Mutations at the interface of an antibody Fv with ribosomal protein L7AE

The starting design is an antibody Fv that sits across helices and an adjoining loop of L7AE, a large-subunit ribosomal protein from Bacillota. Every structure and binding outcome here comes from prediction, not measurement.

Target sequence: MLDGLKRRNRVVGIKETRKAAEENRLECLIVASDADLRVVGQLKQYCEEKGIPIHMADSMKQLGKAAGIDVGASVVGVLAEQKGN

Starting design: VH: EVQLVQSGAEVKKPGESLKISCKGSGYDFDYSFIGWVRQMPGKGLEWMGMIDPGWSKIYYSEKFKVQVTISADKSISTAYLQWSSLKASDTAMYYCARRDIESIDLRIYWGQGTLVTVSS VL: DIVMTQTPLSLSVTPGQPASISCRSSQSLLQSNGNTKLHWYLQKPGQSPQLLIYEVSKRASGVPDRFSGSGSGTDFTLKISRVEAEDVGVYYCMQEGQDWDTFGQGTKVEIK

Numbering is sequential along each chain. Antibody residues are labelled heavy or light, and all others belong to the target. The heavy chain covers the helical face bearing Ile14, Arg18, Val39 and Gln42, the light chain meets Asp34 through Leu37, and both reach Arg38. Each variant is compared with the parent sequence, the best design up to that point.

The first variant has leucine in place of heavy Phe33, which rests against Arg38 and Val39, and glutamine in place of heavy Ile104, which has no stable contact. The modelled interface deteriorates sharply, and no reliable pose emerges. Lost aromatic packing is a possible cause.

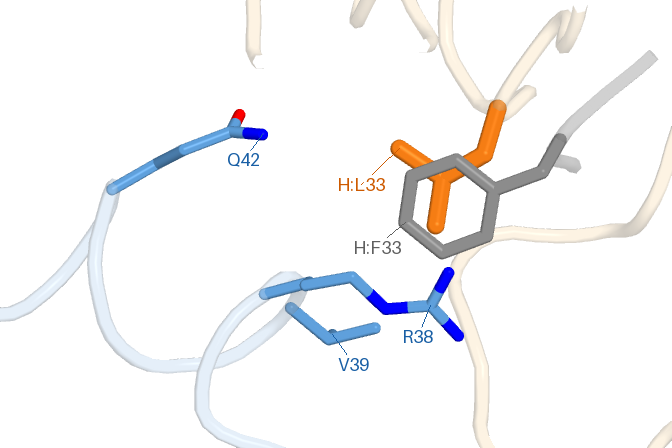
Leucine in place of heavy Phe33, with the old side chain gray, the new one orange, and target Arg38, Val39 and Gln42 blue. In every panel, a dashed line is a polar contact in that particular model; the text follows the consensus of the predictions, so the two can differ.

With only glutamine in place of heavy Ile104, predicted binding is essentially unchanged. The glutamine just grazes Met60, and its tolerance points to the leucine as the source of the preceding loss.

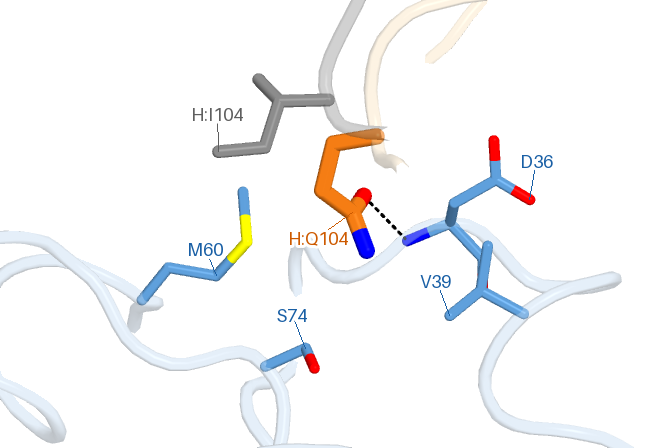
Glutamine in place of heavy Ile104 near Asp36 and Met60, with the old binder overlaid on the new pose.

Next, tyrosines stand in place of heavy Gly54, which skims Arg18, and heavy Trp55, which lies against Arg18, Glu22, Gln42, Leu43 and Tyr46 and hydrogen-bonds to Glu22. This variant is predicted to bind more weakly. Heavy Tyr54 takes over Arg18 and Glu22, but heavy Tyr55 reaches only Gln42, and heavy Asp52 loses its salt bridge to Arg18. The smaller rings apparently cannot replace the indole's broad coverage.

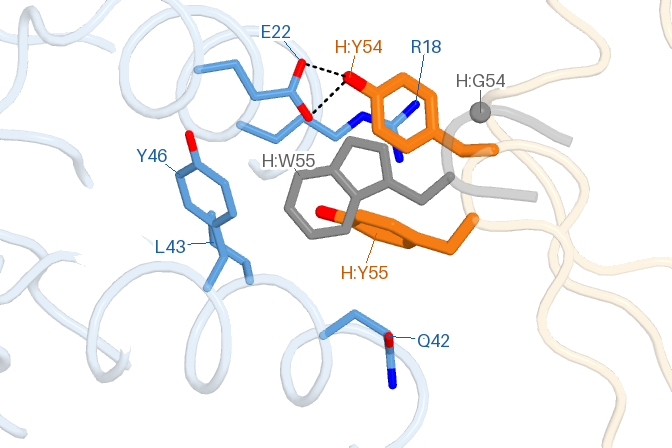
Tyrosines in place of heavy Gly54 and heavy Trp55, facing Arg18, Glu22, Gln42 and Tyr46.

Light Asn33 touches Asp34 and Leu37 and hydrogen-bonds to the Ala35 backbone. With isoleucine in its place, the modelled interface deteriorates greatly. The pose becomes uncertain, plausibly because a hydrocarbon side chain cannot supply that bond.

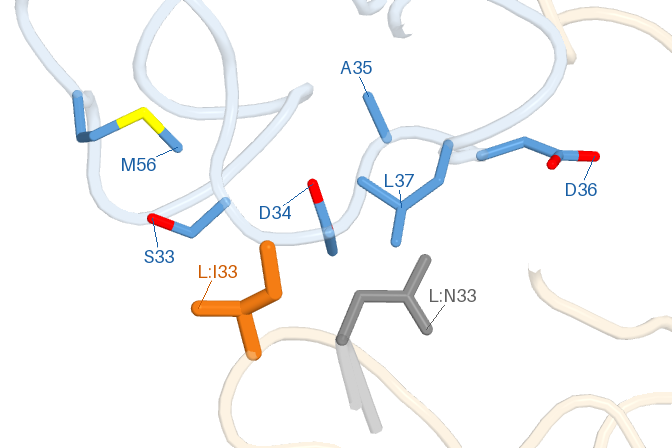
Isoleucine in place of light Asn33, beside Asp34, Ala35 and Leu37.

Another variant puts tryptophan in place of heavy Asp52, the partner of Arg18, and glutamate in place of light Gly97, whose backbone bonds to Arg38. Predicted binding stays level, and neither mutation is kept. The tryptophan meets Ile14, Val39 and Gln42, the glutamate finds no lasting partner, and heavy Trp55 leaves Glu22. New packing may offset the lost polar contacts.

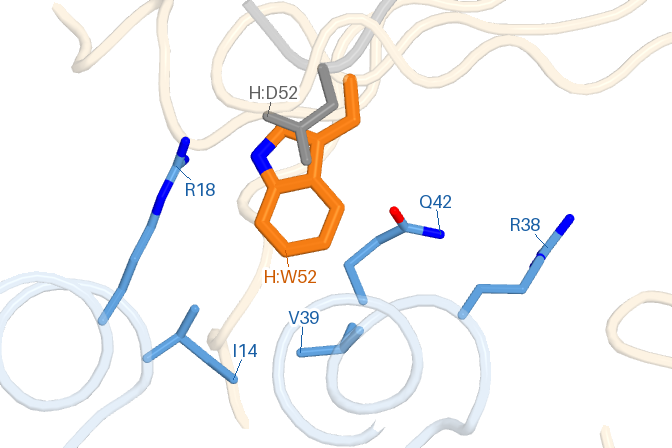
Tryptophan in place of heavy Asp52, among Ile14, Arg18, Val39 and Gln42.

Asparagine in place of heavy Phe33, the ring on Arg38 and Val39, is paired with proline in place of light Gln31, which touches Leu37. The Fv is predicted to bind far more weakly and cannot be placed reliably. Either mutation could remove useful packing.

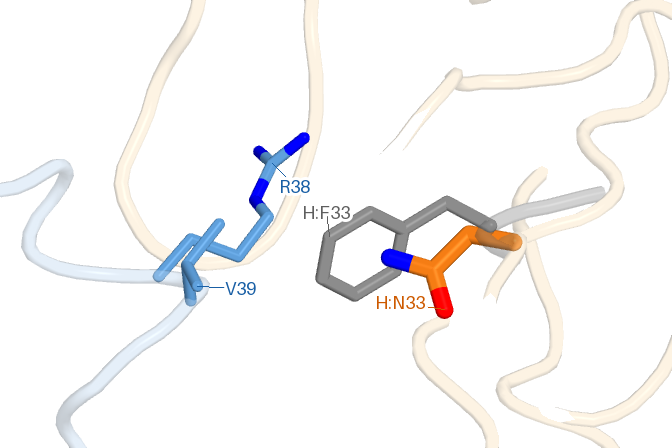
Asparagine in place of heavy Phe33 near Arg38 and Val39, overlaid on the earlier pose.

Tyrosines then go in place of heavy Glu102 and light Asn35, which hydrogen-bond to the backbones of Ile14 and Asp34, respectively. A large deterioration of the modelled interface follows. The bulky rings may fit poorly so near the target backbone, though no dependable pose confirms this.

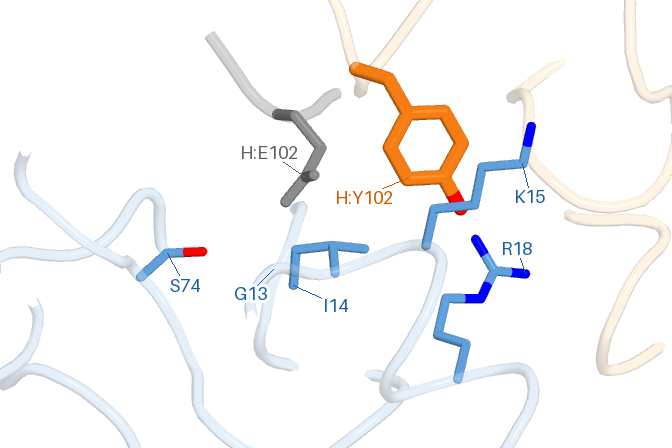
Tyrosine in place of heavy Glu102, beside Gly13, Ile14 and Lys15.

Glutamate in place of heavy Phe33 and tyrosine in place of heavy Met50 alter two side chains that press on Arg38. The variant is predicted to bind more weakly. Its pose is unresolved, but offering the arginine an opposite charge seems not to compensate for disturbing this packing.

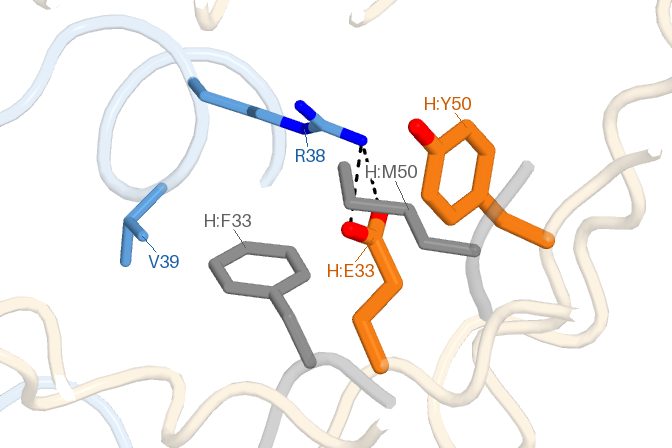
Glutamate in place of heavy Phe33 and tyrosine in place of heavy Met50, near Arg38 and Val39.

Lysine in place of light Asn35 changes a side chain bonded to the Asp34 backbone. The modelled interface improves, and this variant becomes the parent sequence. The lysine only brushes Asp34 and Met60. Elsewhere, the heavy Asp30 backbone gains a bond to Arg18, while heavy Phe33 loses Val39 and heavy Trp55 loses Glu22. These contacts do not explain the gain.

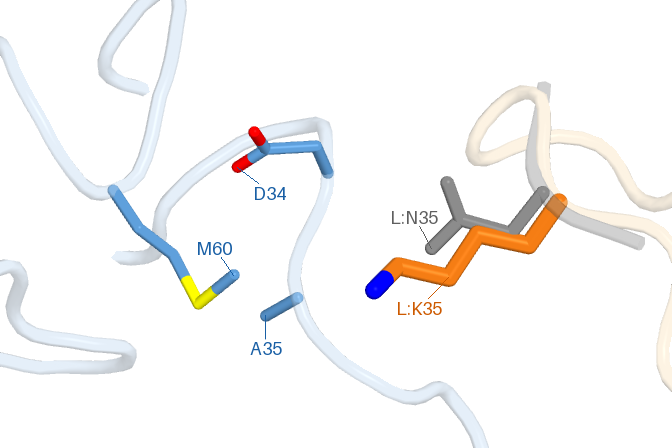
Lysine in place of light Asn35, near Asp34, Ala35 and Met60.

Light Asp101 forms a salt bridge with Arg38. With proline in its place, the Fv is predicted to bind much more weakly and has no well-defined pose. Loss of the charge, a distorted loop, or both could be responsible.

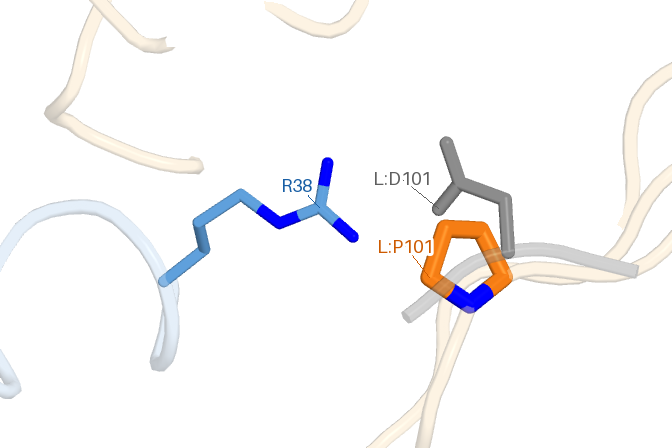
Proline in place of light Asp101 near Arg38, overlaid on the earlier pose.

The next variant has arginine in place of light Asn33, the partner of the Ala35 backbone, and tyrosine in place of light Gln98, which touches Leu37 and bonds to Arg38 through its backbone. The modelled interface deteriorates severely, leaving no trustworthy pose. Together with the isoleucine result, this suggests that light position 33 suits a small polar residue, although the tyrosine may contribute.

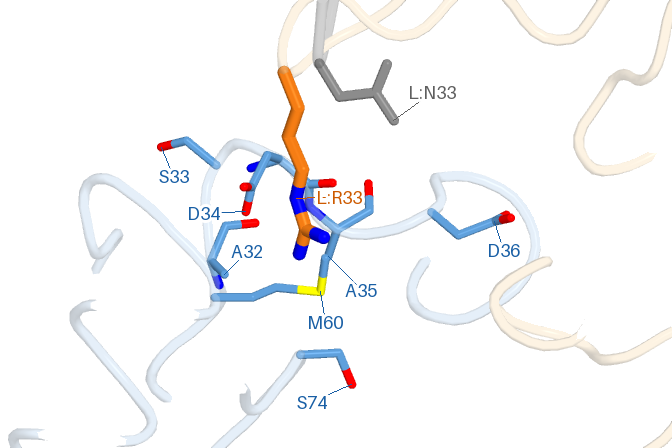
Arginine in place of light Asn33 near Asp34, Ala35 and Asp36, overlaid on the earlier pose.

Glutamine in place of heavy Arg99, which pairs with Asp36, comes with methionine in place of heavy Ile101, which contacts Ile14 and Val39. The variant is predicted to bind more tightly, and both mutations enter the parent sequence. The glutamine hydrogen-bonds to Arg38, the methionine lies along Arg18, heavy Trp55 regains Glu22, and heavy Tyr59 meets Gln42. Removing positive charge near Arg38 may help, as may flexible packing on Arg18, but their effects cannot be separated.

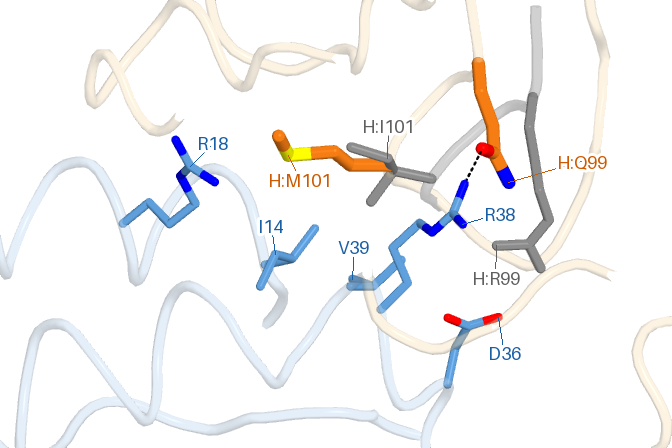
Glutamine in place of heavy Arg99 and methionine in place of heavy Ile101, with Arg18, Asp36 and Arg38.

Isoleucine in place of heavy Trp55, which spans the helical face, is combined with glutamate in place of light Trp100, whose backbone bonds to Arg38. The modelled interface deteriorates. That backbone bond survives, but the isoleucine reaches only Gln42, and light Glu96 loses a salt bridge to Arg38. Reduced coverage of the helices is again a likely factor.

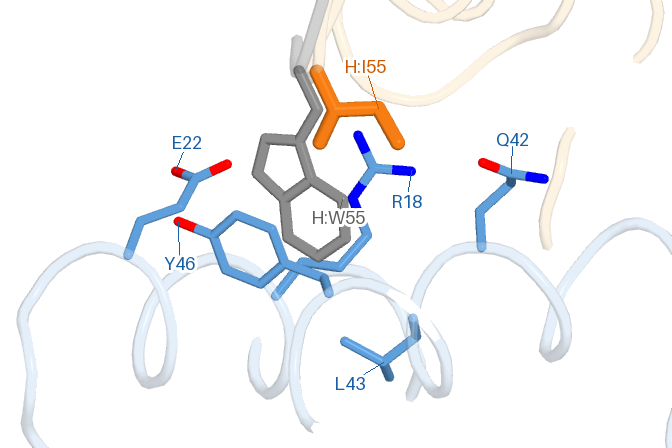
Isoleucine in place of heavy Trp55, facing Arg18, Glu22, Gln42 and Tyr46.

Glutamine in place of heavy Tyr59, which hydrogen-bonds to Gln42, accompanies glutamate in place of light Lys35, which skims Asp34 through Asp36. Predicted binding hardly moves, so the parent sequence stands. The glutamine makes no stable contact, and the glutamate sits near the like-charged Asp36. Neither the tyrosine's bond nor the lysine's charge appears essential.

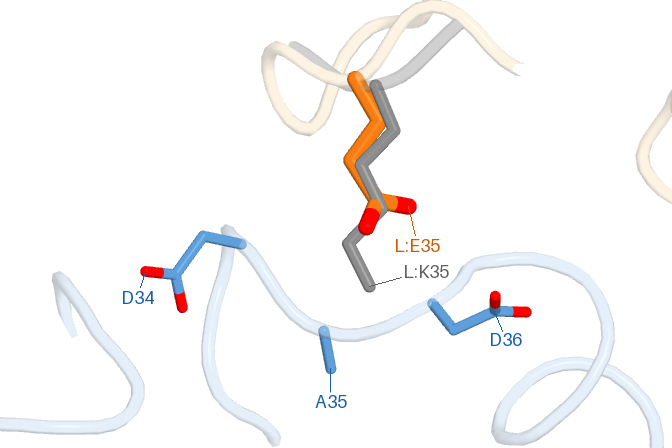
Glutamate in place of light Lys35, beside Asp34, Ala35 and Asp36.

With tyrosine in place of heavy Met101, which rests on Arg18, the Fv is predicted to bind more weakly. The ring settles on Ile14 and Val39, while heavy Asp52 loses Arg18 and heavy Trp55 loses Glu22. Its rigid bulk may displace those neighbouring contacts.

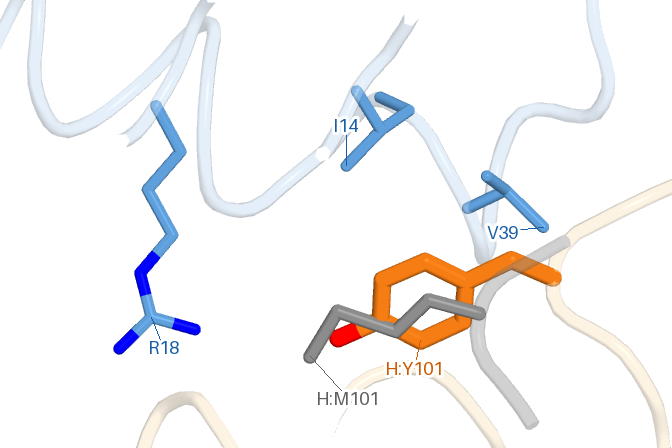
Tyrosine in place of heavy Met101, among Ile14, Arg18 and Val39.

Arginine in place of light Gln31, which touches Leu37, is joined by asparagine in place of light Lys35, at the edge of the Asp34 loop. Here the modelled interface deteriorates steeply. The arginine forms a salt bridge with Asp36, but the asparagine has no steady partner, and the bonds from light Asn33 to Ala35 and heavy Gln99 to Arg38 disappear. The new pairing may come at the expense of the surrounding fit.

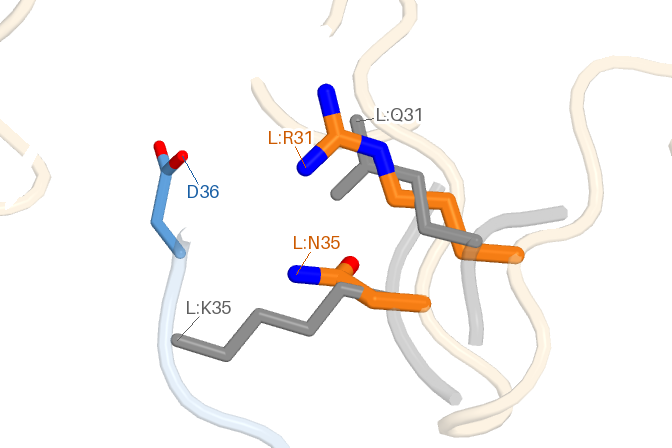
Arginine in place of light Gln31 and asparagine in place of light Lys35 near Asp36, with the old binder overlaid on the new pose.

Glutamine in place of heavy Ile104, which lacks a stable contact, now comes with proline in place of light Gln98, which contacts Leu37 and Arg38. The modelled interface improves, and both mutations are carried forward. The proline keeps the Leu37 packing and the backbone bond to Arg38, while the glutamine grazes Met60 and Gly72. Since the glutamine alone was neutral in an earlier parent sequence, loop stiffening by proline is a plausible but unproven reason.

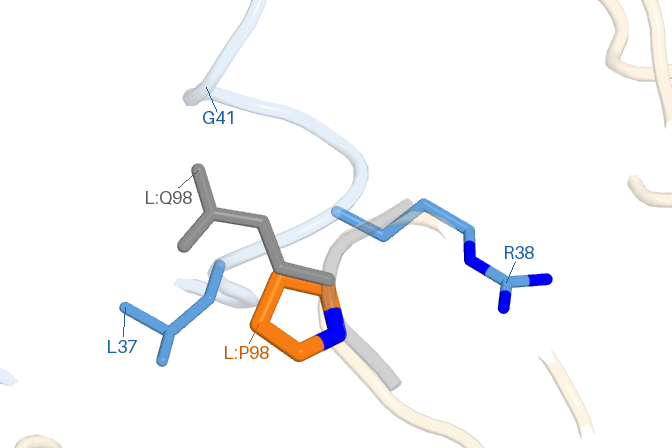
Proline in place of light Gln98, beside Leu37 and Arg38.

Leucines stand in place of heavy Phe33, on Arg38 and Val39, and light Pro98, on Leu37 and Arg38. This variant is predicted to bind more weakly. Light Leu98 preserves the proline's contacts, but heavy Leu33 misses Val39, heavy Met101 leaves Arg18, and heavy Lys57 leaves Gln42. Reduced packing and a looser loop could both contribute.

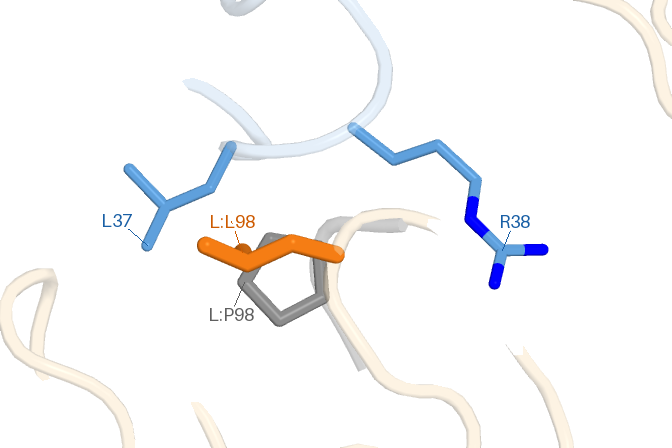
Leucine in place of light Pro98, beside Leu37 and Arg38.

The best design carries heavy Gln99, heavy Met101, heavy Gln104, light Lys35 and light Pro98. Its interface is modelled with confidence, and it is predicted to bind far more tightly than the starting design.

Final design: VH: EVQLVQSGAEVKKPGESLKISCKGSGYDFDYSFIGWVRQMPGKGLEWMGMIDPGWSKIYYSEKFKVQVTISADKSISTAYLQWSSLKASDTAMYYCARQDMESQDLRIYWGQGTLVTVSS VL: DIVMTQTPLSLSVTPGQPASISCRSSQSLLQSNGKTKLHWYLQKPGQSPQLLIYEVSKRASGVPDRFSGSGSGTDFTLKISRVEAEDVGVYYCMQEGPDWDTFGQGTKVEIK

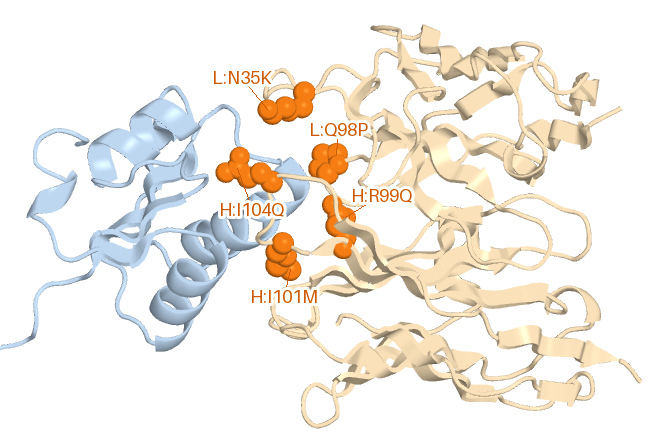
The final complex, with the target pale blue, the binder pale orange and the side chains that differ from the start as orange spheres.

The predictions favor a binder that surrounds Arg38, with aromatic heavy Phe33 and hydrophobic heavy Met50 for packing, neutral polar heavy Gln99, acidic light Asp101, and backbone bonds from the loop holding light Pro98. On the helices they favor the broad indole of heavy Trp55 and flexible heavy Met101, and at the Ala35 backbone the small amide of light Asn33. Light position 35 tolerates either charge, and heavy positions 52 and 59 also appear adaptable. The changes to avoid, several seen only in combination, are smaller side chains at heavy positions 33 and 55, tyrosine at heavy position 101, proline at light position 101, and hydrophobic or long basic residues at light position 33.